The binder covered a mixed surface of a putative 3-methyladenine DNA glycosylase, running from a nonpolar patch on a helix near the N terminus, past several strands, to an acidic helix and the loop after it near the C terminus. The binder itself was a 63-residue miniprotein that laid its first two helices against this surface.

Target sequence: MAKRLGRRILSQPAVILAPQLLGKLLCRRTGQGILKYRIMETECYYGEEDTACHASKGKTQRTKVLYEKGGTSYVYLCYGMHCLFNVVSGKEGHPEAVLIRGVTGYNGPGKLTRAMKIDRSLNGEDMAGSRELWLEDDGCRPLYVTAKRVGIDYATEEYRDILWRFIVDDGRYKPAK

Starting binder sequence: YEDIDERELKEFFKVLKPQLKEAKKKNPSKIEKQYRILYKIFAEIFGRSVSITFEEFKKLLKV

Co-folded model of the target and the binder:
Amino acid sequence: MAKRLGRRILSQPAVILAPQLLGKLLCRRTGQGILKYRIMETECYYGEEDTACHASKGKTQRTKVLYEKGGTSYVYLCYGMHCLFNVVSGKEGHPEAVLIRGVTGYNGPGKLTRAMKIDRSLNGEDMAGSRELWLEDDGCRPLYVTAKRVGIDYATEEYRDILWRFIVDDGRYKPAK
Amino acid sequence: YEDIDERELKEFFKVLKPQLKEAKKKNPSKIEKQYRILYKIFAEIFGRSVSITFEEFKKLLKV
């Protein structure tokens, strides 16, 4: 039986939560029903010290959501074309998040948000209690590999190099990058 | 700061060990910097309750 992920689990540090979310179901209520897709690829972004994290520039109107309590959604528009969806993690006041980069059937962060109708109207949604967007655990615990994060050439060498991308290793899921 | 749950501490190391094993295989020359980043994170989360040196931290993660 699937169990909804609550505040305790979603408040774990992103370095822990990012691989743990592999195999969890991302759930989205729409007017045509509830969409559920298995998370296949995640990335960890951790703190103002992480030069790849948006919070490395400090707390701004855009990044203030990262400082919210664990379980808060962070949705932003990339290149004016694609919404990217993150699960804020950790304790309120410490900026960290897990980017969802892929789900079963959709191996890109913009592809999956488009397929699941996730846009900026959900930015700041509290997924611990939301009826619109939440996570479920049905017991799937996949094997995974790690890799460098994508699209962070601007970051300092140590944060470009750390393997904070987590990819289900089932012979079927193929990351876009 | 809050009380340390021993299960949180165990989970931290359980999750990080396989990641570091893979990182050491892929980029052995850069593993020291990754240990340093993770030690800073460990100290931030647990350091008021668990005080270990960087070398002891590395031993706990040894793969």

All structures and outcomes here reflect how a structure prediction model saw the interface; none was measured in a laboratory. At each step, a script made changes to the best design so far, called the current lead, and the result was compared with that lead.

Step 1 changed E to L at position 11 and K to N at position 30, and predicted affinity stayed about level. On the binder's first helix, L11 rested against target I16, which the glutamate had only grazed. On the second, the salt bridges from K30 to target E157 and D161 gave way to a hydrogen bond and packing with D161. A nonpolar gain may have offset an electrostatic loss, or neither mattered much. The starting design remained the lead.

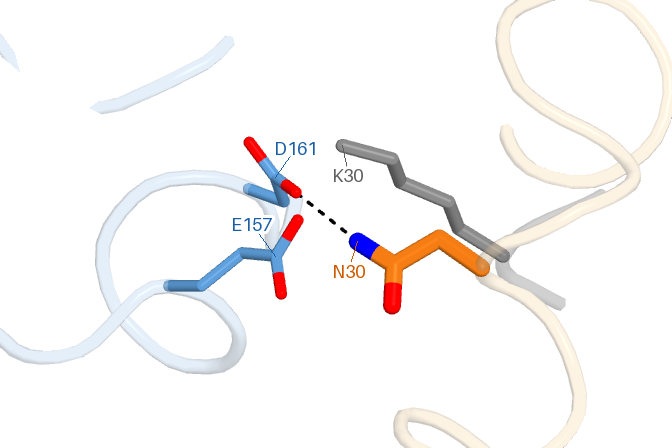
K to N at binder position 30 near target E157 and D161, with the old side chain gray, the new one orange and target residues blue. Each close-up shows one of several predicted models, with close polar atoms joined by dashes; the text follows the consensus of the predictions, so the two can differ.

Step 2 paired A to H at position 23 with Q to V at position 34, and computed binding went down. Binder A23 and Q34 had lain against target L163 and I162, respectively, neighbouring nonpolar residues in a loop. Neither replacement could be placed reliably, so the contacts offered no explanation, and the pair was dropped.

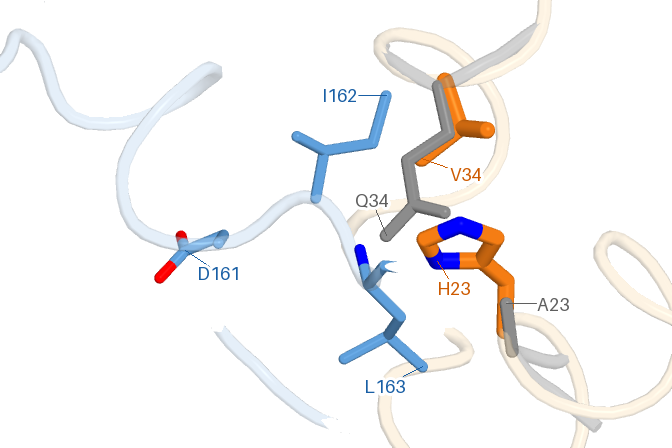
A to H at position 23 and Q to V at position 34, with target D161, I162 and L163.

In step 3, Q to R at position 34, predicted affinity fell. The arginine still met target I162 and added a hydrogen bond to the backbone of D161. However, binder A23, I37 and I41 lost their respective contacts with target L163, W164 and V15. Accommodating the longer, charged side chain may have cost more in nonpolar packing than the new bond returned.

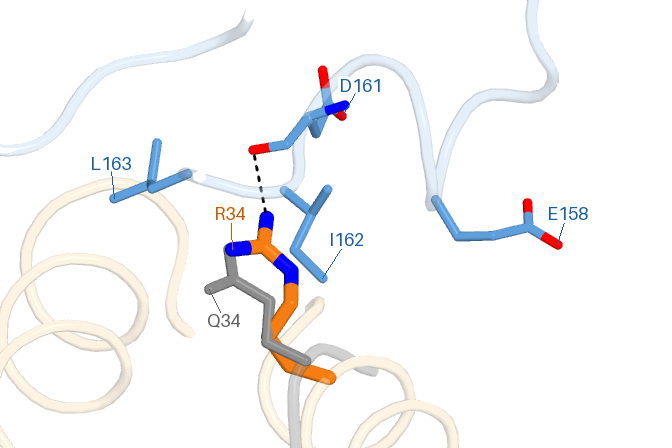
Q to R at position 34, beside target E158, D161, I162 and L163.

Step 4 introduced V to P at position 15 and A to Q at position 23. Computed binding went down. The proline kept the valine's contact with target I16, and the glutamine added a hydrogen bond to the backbone of target L163. Binder L16 took over from F12 against I16, while binder I41 left target V15. Proline lacks the amide hydrogen that supports a helix and may have distorted this one, although its effect was not isolated.

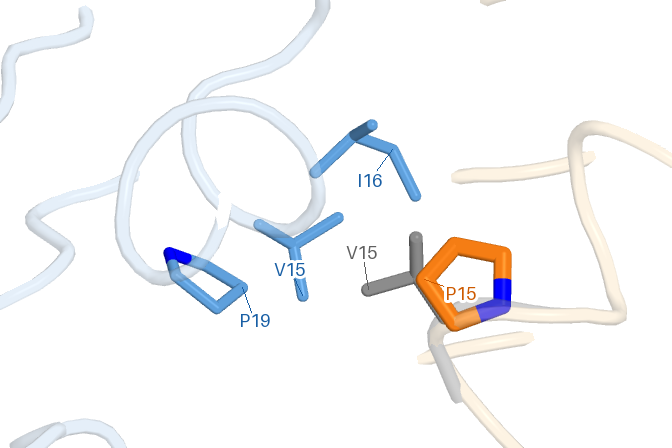
V to P at binder position 15, with target V15, I16 and P19.

With E to L at position 22 and I to Y at position 37 in step 5, predicted affinity fell sharply. Binder E22 had touched target V145 and hydrogen-bonded to the backbone of T146, while binder I37 had nestled among target E158, Y159, I162 and W164. The placement of both new residues was uncertain. Leucine's side chain cannot form that bond, and tyrosine may have been too large for the isoleucine's niche, so either could have been responsible.

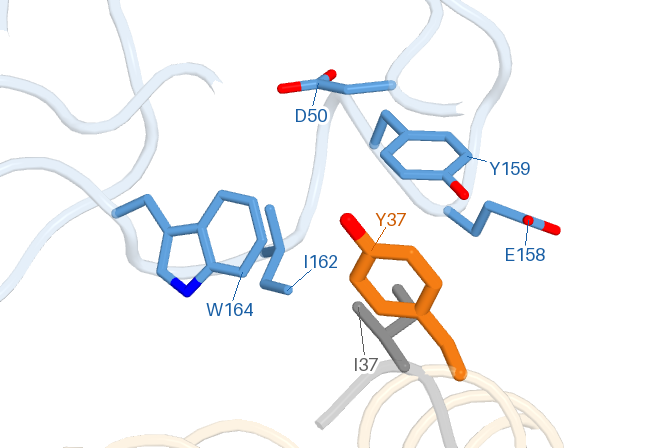
I to Y at position 37, among target E158, Y159, I162 and W164.

Step 6, V to Y at position 15, left computed binding essentially unchanged. The ring reached beyond target I16 to P19 and Q20, and binder L16 gained contact with target V15. Covering more surface thus brought no clear benefit in itself, and the current lead kept its valine.

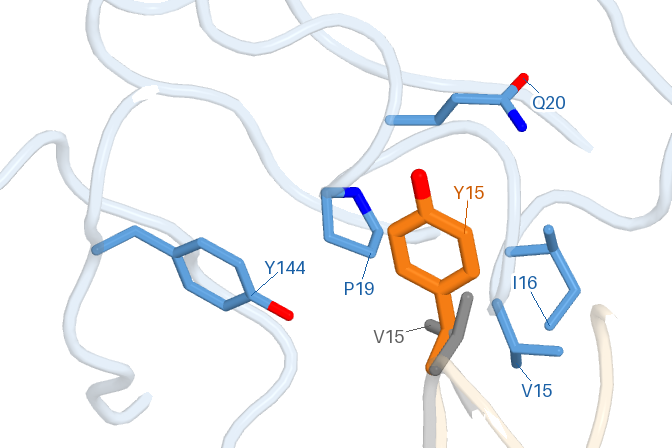
V to Y at position 15, near target I16, P19 and Q20.

Step 7 changed A to S at position 23, and predicted affinity held steady. The alanine had sat against target L163, whereas the serine only brushed it. This suggested that the small methyl contact had contributed little. The serine was not carried forward.

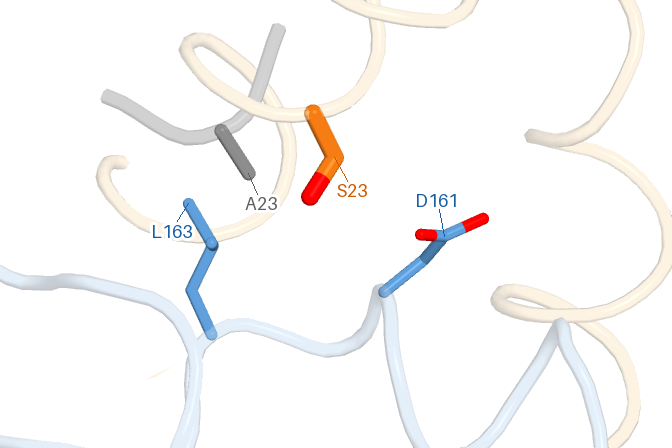
A to S at position 23, beside target D161 and L163.

After F to I at position 12 in step 8, computed binding went down. The phenylalanine had leaned on target I16, which the shorter isoleucine scarcely reached. Binder L16 picked up target V15, but binder A23 lost target L163. The ring may therefore have helped to seat the first helix as a whole.

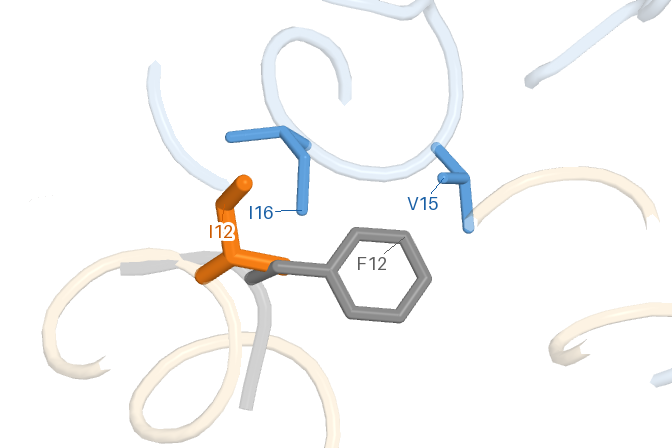
F to I at position 12, with target V15 and I16.

Step 9 changed E to M at position 44, and predicted affinity fell. The glutamate, on the second helix, had made only glancing contact with target Y46 and H94, whereas the methionine settled against H94. That closer contact did not explain the loss, though an exposed edge may offer little reward for a long nonpolar side chain.

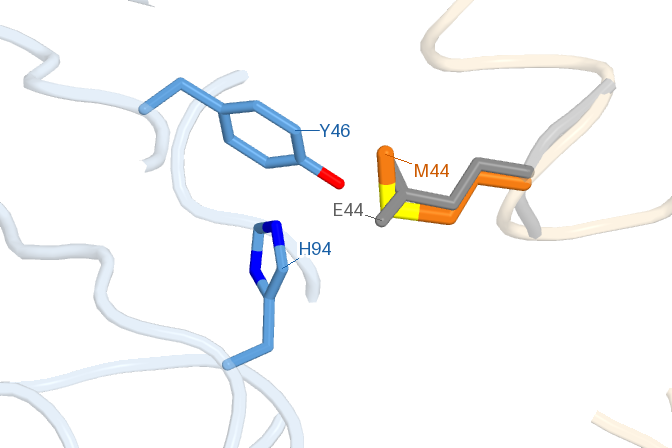
E to M at position 44, near target Y46 and H94.

Step 10 combined E to S at position 22 with I to Y at position 41, and computed binding went down. Binder I41 had fitted against target V15, Y46 and W164, and binder E22 had reached the target strand at V145 and T146. Neither substitute had a dependable modelled position. Serine may have been too short to reach the strand, or tyrosine too bulky for the hydrophobic cluster.

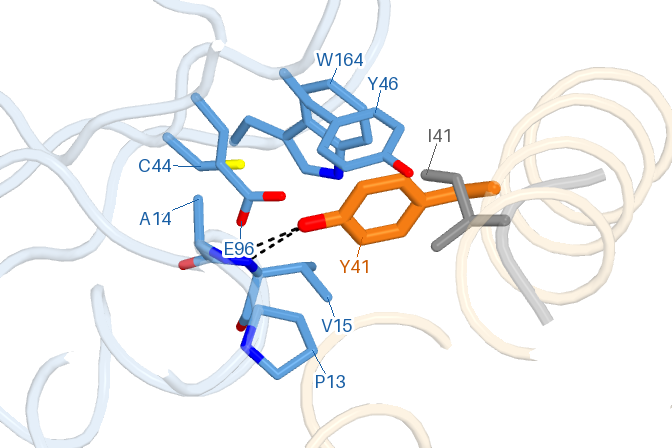
I to Y at position 41, among target P13, V15, Y46, E96 and W164.

In step 11, E to S at position 44 and I to V at position 45 made no appreciable difference to predicted affinity. The serine skimmed target Y46, and the valine preserved the isoleucine's contact with target P13. Smaller side chains seemed tolerable at this end of the second helix in the starting design, which stayed the lead.

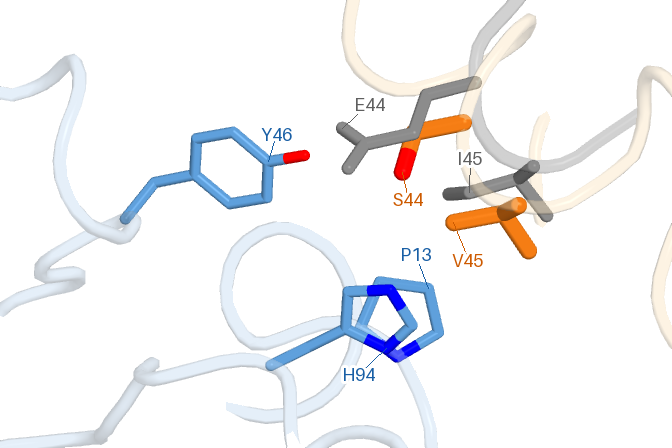
E to S at position 44 and I to V at position 45, with target P13, Y46 and H94.

When step 12 changed I to M at position 45, computed binding went down. The methionine retained target P13 and extended to I16, so lost contact was not the evident cause. Since valine had been tolerated in the preceding pair, the site may prefer a compact, β-branched residue to a flexible chain that must become ordered on binding.

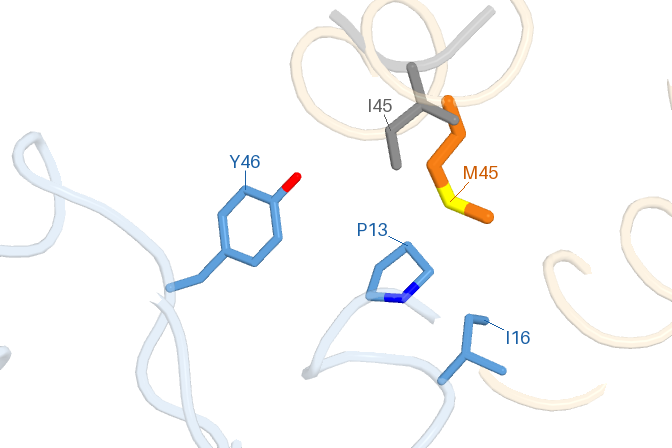
I to M at position 45, near target P13, I16 and Y46.

Step 13 paired V to I at position 15 with A to F at position 23, and predicted affinity rose sharply. Binder I15 spanned target I16 and P19, where valine had met only I16, and F23 covered target D161 as well as L163. Elsewhere, binder E8 met target Q12 and binder Q34 hydrogen-bonded to the backbone of target E158, while binder F12 and I37 parted from target I16 and W164, respectively. Larger nonpolar residues two turns apart probably seated the first helix more snugly, but neither could be credited alone. Both changes entered the new lead.

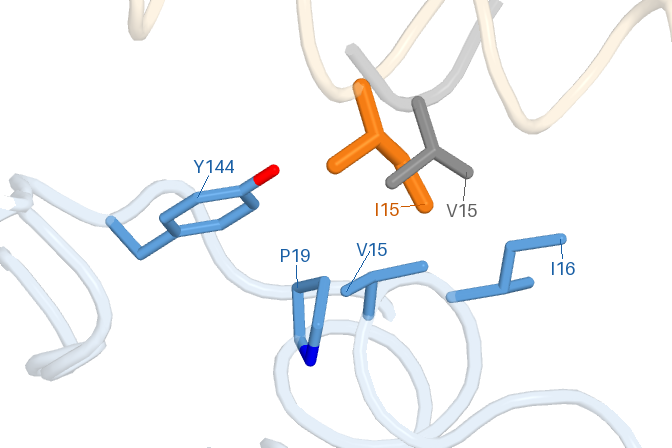
V to I at binder position 15, with target V15, I16, P19 and Y144.

Step 14 changed E to Q at position 22, and computed binding was much the same. In the current lead, E22 lay against target L163. The glutamine kept that contact and added hydrogen bonds to the backbone and side chain of target T146, while binder E8 lost target Q12. Such bonds replace bonds to water, which may explain the lack of net gain. E22 was retained.

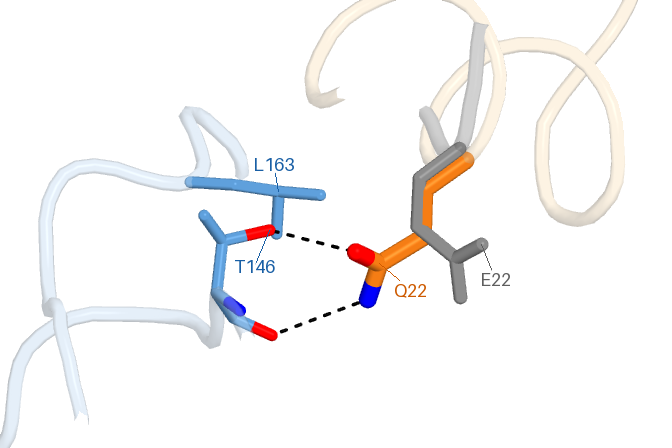
E to Q at position 22, beside target T146 and L163.

Step 15 brought F to Y at position 12 and E to S at position 44. Predicted affinity fell steeply. In the current lead, F12 rested on target V15 and E44 hydrogen-bonded to target H94. The tyrosine lay instead against target Q12 and I16, the serine made no lasting contact, and binder Q19 exchanged its bond to the backbone of target L163 for contact with F166. Serine had been tolerated in step 11, which cast suspicion on the tyrosine's hydroxyl, but E44 now had a bond to lose.

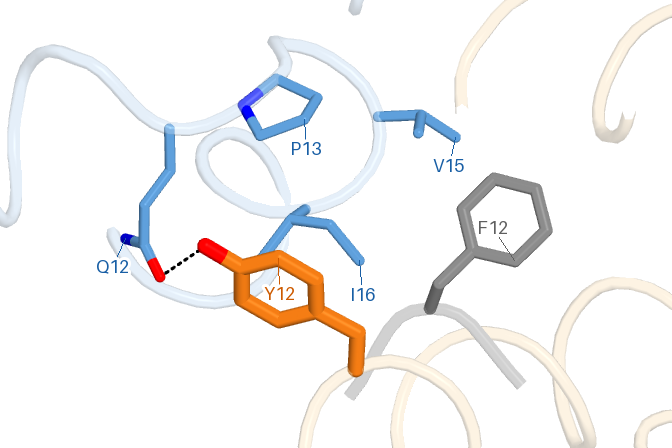
F to Y at binder position 12, near target Q12, P13, V15 and I16.

With K to N at position 40 and E to T at position 44 in step 16, computed binding went down by a wide margin. Binder K40 had formed a salt bridge with target E49, whereas the shorter, neutral asparagine found no stable partner. The threonine only grazed target Y46 and H94, without the glutamate's hydrogen bond, and binder I41 lost target V15. Together, these polar links may have steadied the second helix over its nonpolar site.

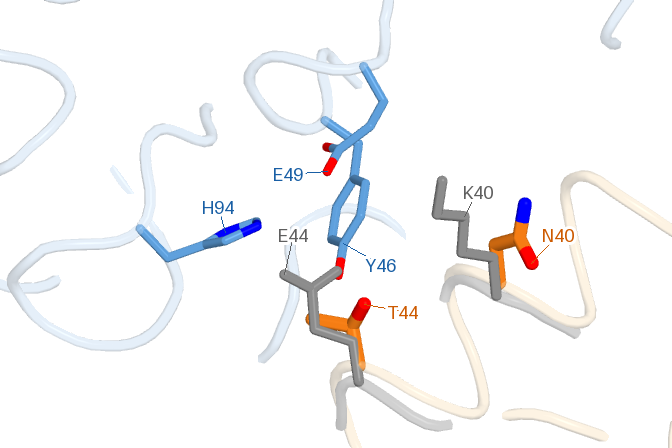
K to N at position 40 and E to T at position 44, with target Y46, E49 and H94.

Step 17 changed K to N at position 30 and Q to I at position 34, and a large fall in predicted affinity followed. Hydrogen bonds replaced the lysine's salt bridges to target E157 and D161. The isoleucine still touched target I162 but could not reproduce the glutamine's bond to the backbone of E158. Because N30 had been tolerated in step 1, position 34 was the likelier cause, although both the lead and the accompanying change differed.

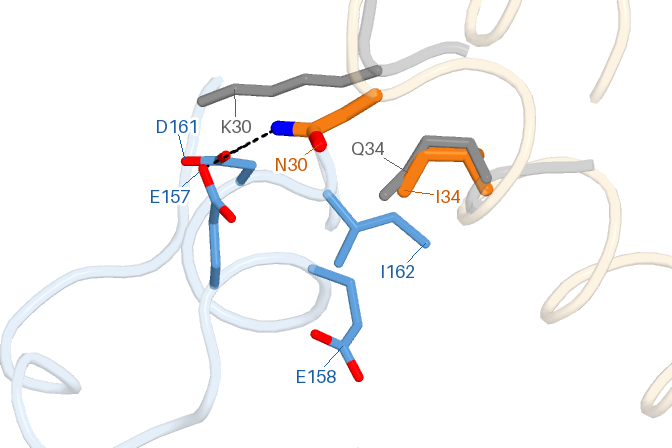
K to N at position 30 and Q to I at position 34, near target E157, E158, D161 and I162.

In step 18, I to S at position 15, computed binding went down greatly. The serine hydrogen-bonded to the backbone of target V15 but gave up the isoleucine's packing against I16 and P19. Binder E11 also lost target I16, and binder Q19 lost target L163. This single change suggested that a small polar group could not stand in for nonpolar bulk here.

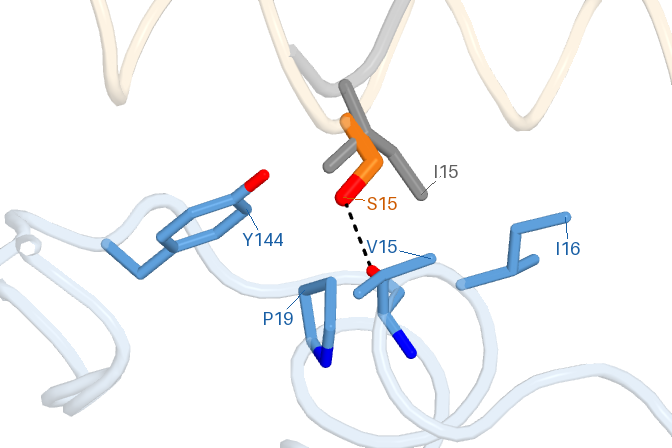
I to S at binder position 15, with target V15, I16, P19 and Y144.

Step 19 changed P to K at position 18, and predicted affinity rose. The proline had made no persistent contact, whereas the lysine lay along target Y144 and hydrogen-bonded to its backbone. Binder F12 regained target I16, and binder Q19 and E22 bonded to target W164 and the T146 backbone, respectively, although binder E8 left target Q12 and E11 left I16. The gain could have come from the new contacts, from relieving the first helix of a proline, or both. The change was kept.

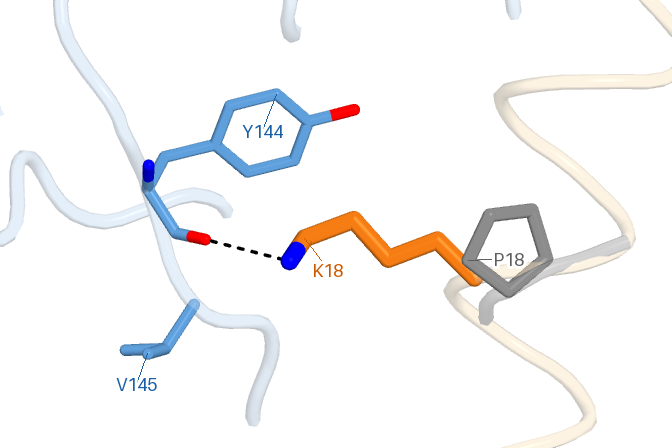
P to K at position 18, beside target Y144 and V145.

The best design overall carried V to I at position 15, P to K at position 18 and A to F at position 23. Its predicted affinity was far above that of the start, and its interface was modelled with confidence.

Final binder sequence: YEDIDERELKEFFKILKKQLKEFKKKNPSKIEKQYRILYKIFAEIFGRSVSITFEEFKKLLKV

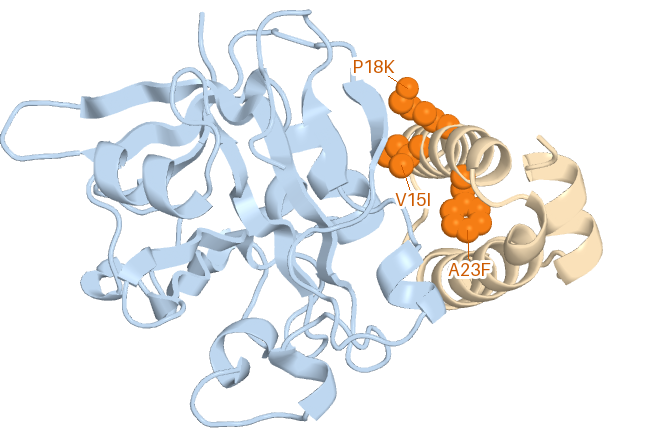
The final complex, with the target pale blue, the binder pale orange and side chains that differ from the start as orange spheres.

On the binder's first helix, the predictions favored a nonpolar face: phenylalanine at position 12 against target V15 and I16, isoleucine at 15 against I16 and P19 and, introduced together with it, phenylalanine at 23 over D161 and L163. Between these, long polar side chains at binder positions 18, 19 and 22 supplied hydrogen bonds to target Y144, W164 and T146, respectively, with glutamate or glutamine serving about equally at 22.

On the second helix, they favored keeping compact, branched nonpolar residues at position 37 against target E158 and Y159, at 41 against V15, Y46 and W164, and at 45 against P13. Around these, the preferred design held lysines at 30 and 40 opposite target E157, D161 and E49, glutamine at 34 for the E158 backbone, and glutamate at 44 near H94. The predictions argued against serine at 15, isoleucine at 12, arginine at 34, methionine at 44 or 45 and proline at 18. Less certainly, since the changes came in pairs, they also argued against proline at 15, tyrosine at 12, 37 or 41, and shortening the charged residues at 40 and 44 together.